A tryptophan on a loop, flanked by leucine, lysine and proline, was the landmark of this site on the rod shape-determining protein MreB from Ideonella. The sequence studied, possibly one domain of the protein, was paired with a 71-residue minibinder. Every structure and outcome described here was computed, and none was tested in the laboratory.

Target: MFAWLRSLISAAAVVELHSSRIRVRDVSNRKDFDFEPLLSIDANQRVVSVGHPIPASAVKTYSPFASPAAFADDPRIAQLILTFAYSKLGSSAWLKPAPRVVLTVVADHANGAGHLSDDVLVKLSASAGARATVIHRGRTISDAEALRLLDAA

Starting binder: MTAEEVIEKFKKLLKERSPNIEIKVRPVKYDGRNAYLFDLYDPDEGEYMLVRGVEYPGLIFKYDPKKSYKN

Here is the predicted structure of the unmutated complex.
């Protein structure tokens, strides 16, 4: 009986941190979504967008994965961007899973997401809603390899 | 959509799939966020499942395999 529910609230994903994009690959549902990891706030410090388009009400935009200085400006912004990324997972608009994530650092360079340590990335991912995170640094990996990494963890 | 709206949609989905299901919802805190524990018991199957929904706009759901069982 509950096997159908377990299936609906279980998701495996590969989330790739590129130099100017985050790509979200939902392995369980065979779909993807990508966006520029920008977060914009209005004058009342409310989030008005992640990625594009940036609405006219935006007064400040953050790019926390662009550099160490950008991350350090407000580390909570990186968490919010990953929360947005993870919100795209699952087959339902409202029944959202706590995913198992292979978090891939494709732009493994000090001036990009590569400056973030594995420990920082795991903590960000968990705070964004992941129930398990494996960090992978290097080229993107296949869905099958991602599942192997998640199953071995 | 609000946590309250998600809870009601979830209860409705559960009742549609398992009309005799017993559902208890307990508000808790999880890592500084509002969360809800769903004690789900299907008497027709003798199956219990513990599900946690954590508030991130709406809810993000996880089941607890260590506290879920089937007789």
């Amino acid at each position: 009986m509950f096997a159908w529910l377990r299936s609906l609230i279980s998701a495996a994903a590969v989330v790739e941190l590129h130099s100017s994009r985050i790509r979200v690959r939902d392995v369980s549902n065979r779909k993807d979504f990508d966006f520029e990891p920008l977060l914009s706030i209005d004058a009342n410090q409310r989030v008005v967008s992640v990625g594009h388009p940036i609405p006219a009400s935006a007064v400040k935009t953050y790019s926390p994965f662009a550099s160490p200085a950008a991350f350090a400006d407000d580390p909570r912004i990186a968490q919010l961007i990953l929360t947005f990324a993870y919100s795209k997972l699952g087959s339902s608009a409202w029944l959202k899973p706590a995913p198992r994530v292979v978090l891939t650092v494709v732009a493994d360079h000090a001036n990009g997401a590569g400056h973030l340590s594995d420990d920082v990335l795991v903590k960000l991912s968990a705070s964004a809603g992941a129930r398990a995170t494996v960090i992978h640094r290097g080229r993107t990996i296949s869905d099958a390899e991602a599942l192997r990494l998640l199953d071995a963890a | 959509m609000t946590a309250e709206e998600v809870i009601e949609k979830f209860k409705k989905l559960l009742k549609e799939r398992s009309p005799n299901i017993e559902i208890k919802v307990r508000p808790v805190k999880y890592d500084g966020r509002n969360a809800y524990l769903f004690d789900l018991y299907d008497p027709d199957e003798g199956e219990y499942m513990l599900v946690r929904g954590v508030e991130y706009p709406g809810l993000i759901f996880k089941y607890d395999p260590k506290k879920s069982y089937k007789n």

The landmark, target Trp94, lay against the binder's first helix, as did target Trp4. The binder's strands covered target Phe2, Leu5 and Ile9, and the fourth strand paired with the backbone of target Lys96 and Ala98. Each variant was made from the best design so far, the incumbent, and compared with it.

Ser18Gly with Tyr48Lys brought a large predicted loss. Binder Ser18, in a loop, had rested on target Met1, while Tyr48 in the third strand had grazed target Phe2. The variant could not be placed reliably, and neither mutation could be blamed alone.

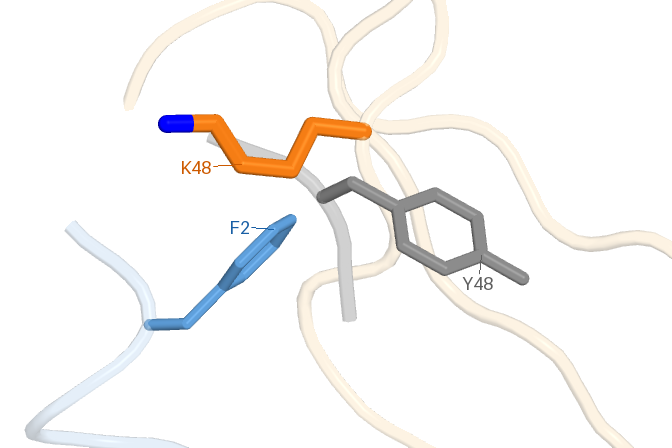
Tyr48Lys laid onto the earlier pose beside target Phe2, with the old side chain gray, the new one orange and the target blue. In every panel, a dashed line is a polar contact in that particular model; only those that persist from model to model count as bonds in the text.

Leu14Tyr was predicted to bind far worse. The leucine, in the first helix, had touched target Trp4, and with tyrosine no dependable complex emerged. A larger ring with a hydroxyl may have fitted poorly beside the indole.

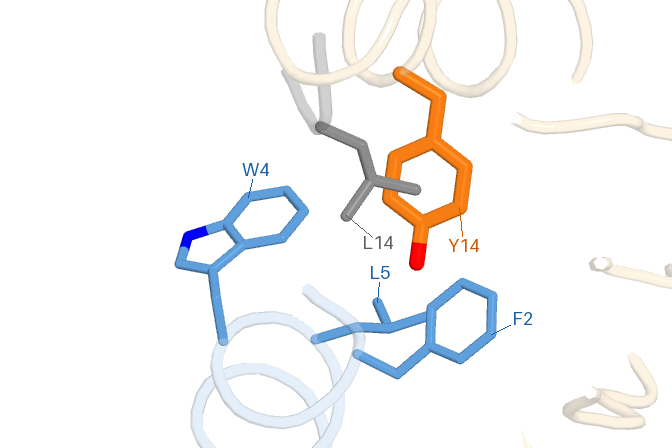
Leu14Tyr with target Phe2, Trp4 and Leu5.

With Leu13Ile and Met49Leu, computed binding went down. Helix position 13 still met both target tryptophans, and strand position 49 still met target Phe2, Leu5 and Arg6. Binder Lys62 gained contact with target Ala98, but binder Glu47 lost its hydrogen bond to the target Phe2 backbone. Altered side-chain shapes perhaps disturbed the fit nearby.

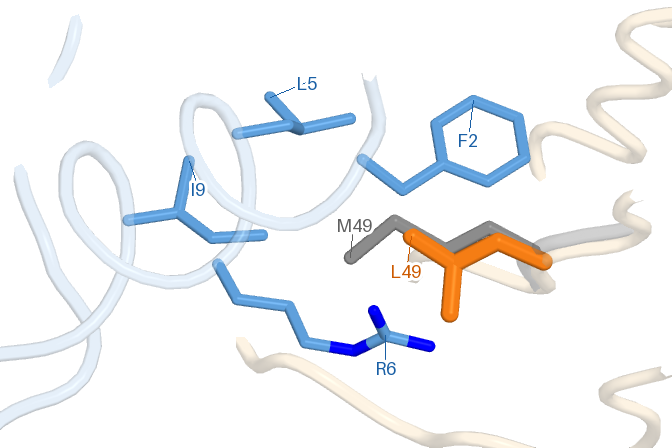
Met49Leu among target Phe2, Leu5, Arg6 and Ile9.

Phe61Tyr was predicted to be neutral, and the starting design stayed. In the fourth strand, phenylalanine had covered target Ile9 and Leu95 and made the backbone pairing. Tyrosine only brushed target Trp94 and Lys96, while binder Ser68 gained a hydrogen bond to target Arg6. The contacts did not explain why so much rearrangement cost so little.

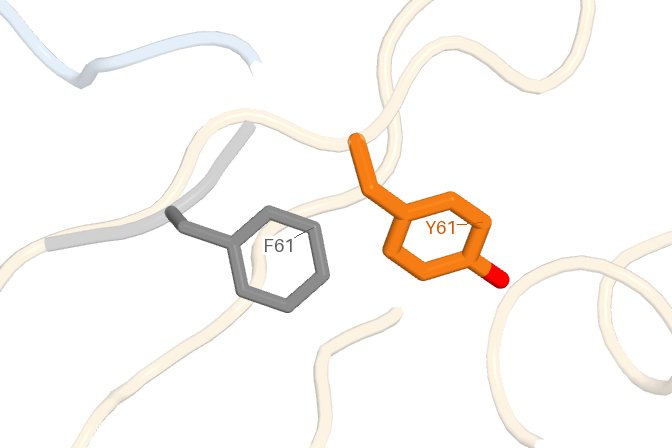
Phe61Tyr, with the old binder laid onto the new pose.

Glu47Asp with Tyr56Asn raised predicted affinity, and both were carried forward. Glu47 had formed a salt bridge with target Arg6 and a hydrogen bond to the target Phe2 backbone; aspartate merely leaned on Phe2. Further along the third strand, Tyr56 had lain across target Thr83, Ser127, Ala128 and Gly129, a patch that asparagine hardly reached. These thinner contacts offered no clear reason for the gain.

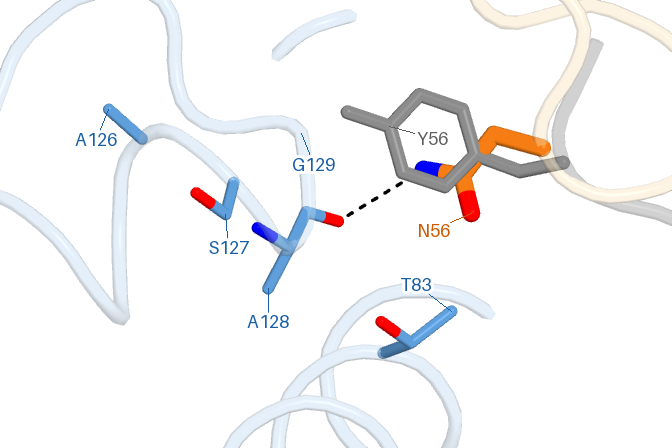
Tyr56Asn near target Thr83 and Ala126 to Gly129.

Tyr63Asp was predicted to be beneficial and joined the incumbent. The fourth-strand tyrosine had rested against target Arg6 and Ile9, whereas aspartate formed salt bridges with target Arg6 and Arg131. A negative charge between two arginines plausibly repaid the lost packing in this pose.

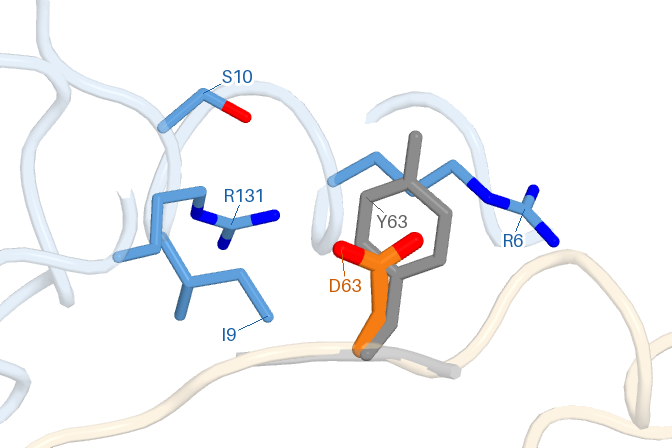
Tyr63Asp with target Arg6, Ile9, Ser10 and Arg131.

Computed binding went up with Lys62Phe, which was also kept. Lysine had lain against target Ala98 and Arg131. The pose shifted, and Phe62 took over the former role of binder Phe61, covering target Ile9 and Leu95 and pairing with the backbone of Lys96 and Ala98. Phe61 moved to a pocket that included target Thr83, Tyr86 and Pro97. The strand had apparently slipped by one residue, giving two rings a place to bury themselves.

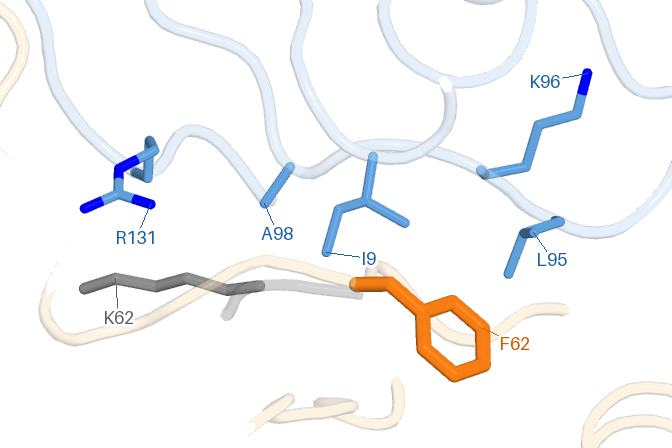
Lys62Phe with target Ile9, Leu95, Lys96, Ala98 and Arg131.

Predicted affinity fell sharply with Asn56Asp. In the incumbent, the asparagine now hydrogen-bonded to the backbone of target Ser127 and Ala128; aspartate bonded to target Thr83 instead, and binder Pro57 left target Leu80. An amide can donate hydrogen bonds to backbone carbonyls and a carboxylate cannot, which probably mattered here.

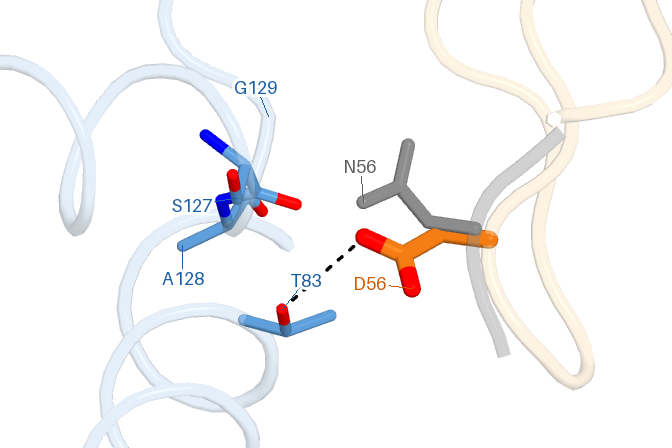
Asn56Asp beside target Thr83, Ser127, Ala128 and Gly129.

Leu40Asn was predicted to be strongly deleterious. Leucine in the second strand had supported target Phe2, and the variant had no trustworthy pose. Asparagine is similar in size, so its polarity was the likelier problem beside a phenyl ring.

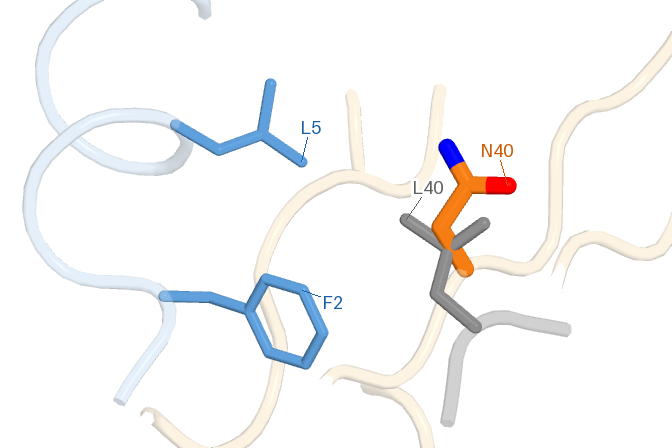
Leu40Asn laid onto the earlier pose, with target Phe2 and Leu5.

The pair Phe10Tyr and Phe61Met sent computed binding far down. Binder Phe10 had sat among target Leu5, Trp94 and Leu95, and Phe61 had filled its new pocket. No reliable arrangement remained. Either a hydroxyl in a nonpolar cluster or the loss of a rigid ring could have been responsible.

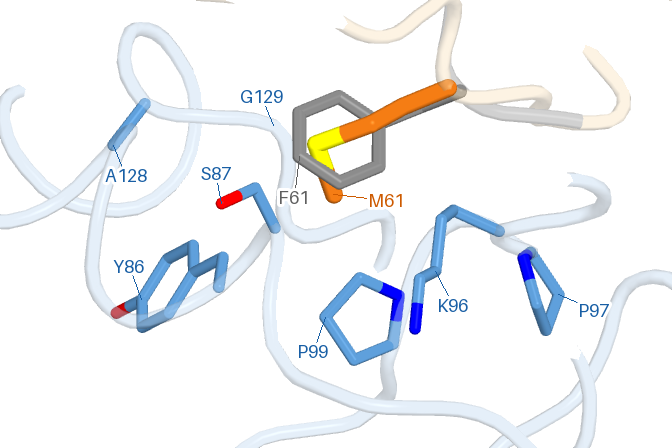
Phe61Met with target residues including Tyr86, Ser87, Lys96 and Pro97.

Phe61Glu alone produced a large predicted loss. The ring had touched target Thr83, Tyr86, Ser87, Gly129 and the loop from Lys96 to Ala98, but glutamate found no lasting partner. Binder Pro57 and Leu59 lost contacts too, suggesting that a charge could not settle in the pocket and the neighboring segment loosened.

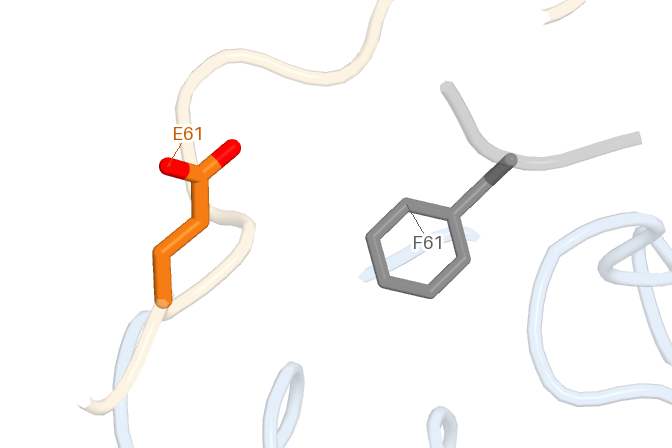
Phe61Glu, with the old binder superimposed on the new pose.

The variant carrying Val6Leu and Phe10Leu was predicted to bind much worse. Both helix positions had touched target Trp94, and the binder's placement became uncertain. Since both stayed hydrophobic, shape seemed to matter on this face, although the two effects could not be separated.

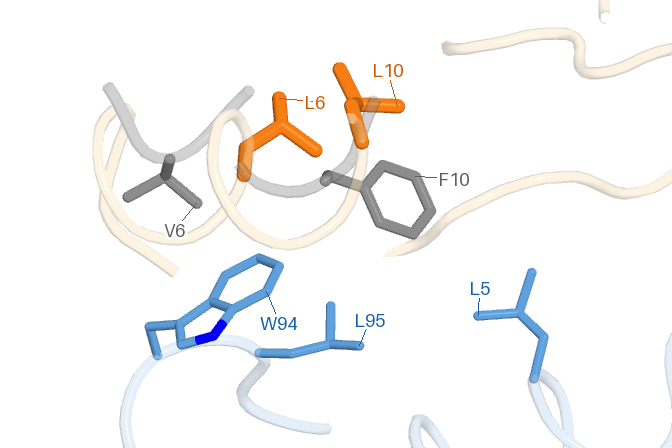
Phe10Leu and Val6Leu laid onto the earlier pose, with target Leu5, Trp94 and Leu95.

Glu45Asp with Phe62Leu lowered predicted affinity steeply. Binder loop residue 45 exchanged a hydrogen bond to the target Met1 backbone for simple contact, and binder Leu59 left target Ser87. Leu62 kept the partners and backbone pairing of phenylalanine. It may have filled the space less fully, but such modest changes did not readily explain the size of the loss.

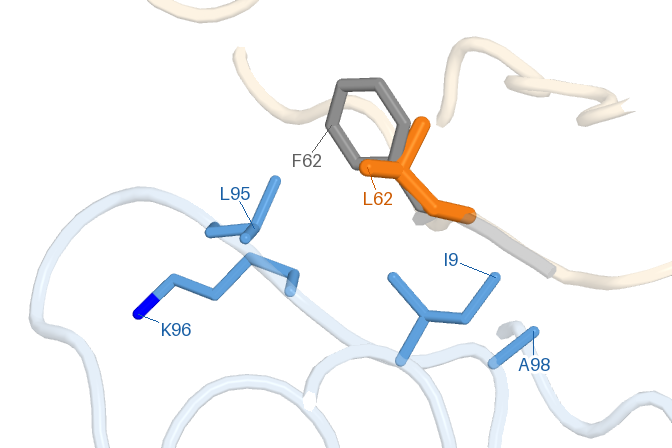
Phe62Leu with target Ile9, Leu95, Lys96 and Ala98.

Leu59Trp was predicted to be highly deleterious. The fourth-strand leucine had fitted against target Ser87 and Lys96, whereas tryptophan only skimmed Lys96. The pose moved and binder Phe61 returned to target Ile9, as though the bulky indole had pushed the strand toward its earlier alignment.

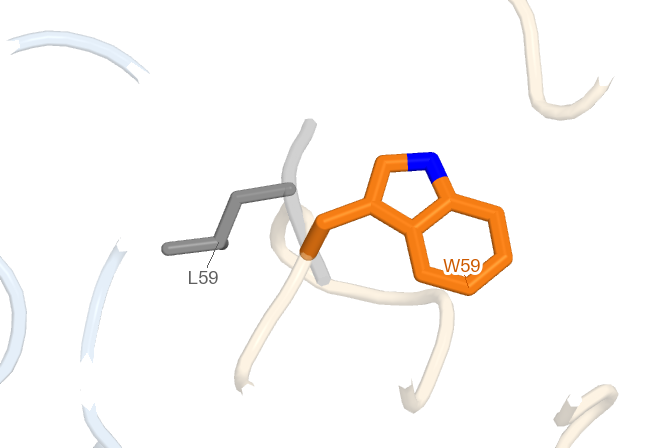
Leu59Trp, with the old binder laid onto the new pose.

Lys67Tyr gave a predicted loss. The backbone of this loop lysine had hydrogen-bonded to target Arg131, while tyrosine held no consistent contact. Again the pose shifted, returning binder Phe61 to target Ile9. The loop may therefore have helped to hold the strand in register.

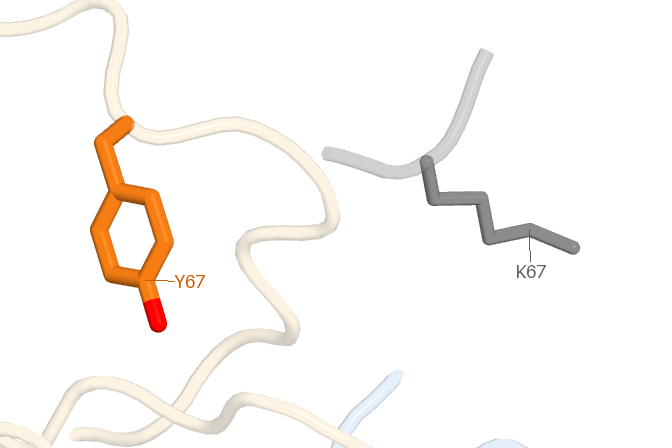
Lys67Tyr, with the old binder overlaid on the new pose.

Leu59Val with Asp63Tyr was predicted to bind better and became the incumbent. Valine kept the contacts with target Ser87 and Lys96. The restored tyrosine still touched target Ala98 and Arg131 but gave up the salt bridge to the latter, and binder Asn56 gained a hydrogen bond to target Thr83. Valine suits strands, and Asp63, no longer bridging two arginines, may have become dispensable, but neither mutation was tested alone in this pose.

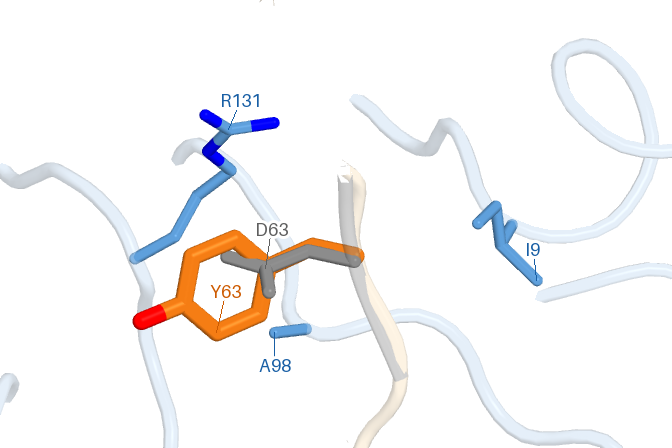
Asp63Tyr near target Ile9, Ala98 and Arg131.

That variant was the best overall, with a confidently modelled interface and predicted binding far above the start. It retained Glu47Asp, Tyr56Asn, Leu59Val and Lys62Phe.

Final binder: MTAEEVIEKFKKLLKERSPNIEIKVRPVKYDGRNAYLFDLYDPDEGDYMLVRGVENPGVIFFYDPKKSYKN

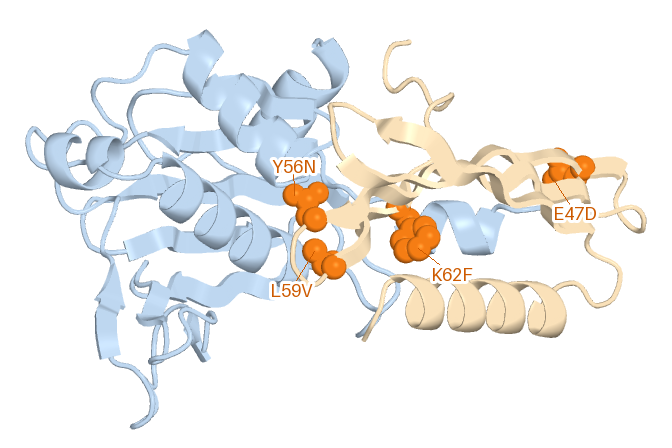
The final complex, with the target pale blue, the binder pale orange and side chains that differ from the start as orange spheres.

The predictions favored a binder with a closely fitted nonpolar face: Val6, Phe10, Leu13 and Leu14 around target Trp94 and Trp4, and Leu40 and Met49 against target Phe2. They also favored a strand paired with the target loop and bearing adjacent aromatic rings, Phe61 in the pocket by target Tyr86 and Phe62 over target Ile9 and Leu95. Around these, the preferred binder had a neutral hydrogen-bond donor at 56, a compact aliphatic residue at 59, and the Lys67 backbone bonded to target Arg131. Position 63 accepted aspartate or tyrosine, depending on context. The predictions argued against polarity at binder position 40, negative charge at 56 or 61, and large rings at 14, 59 or 67.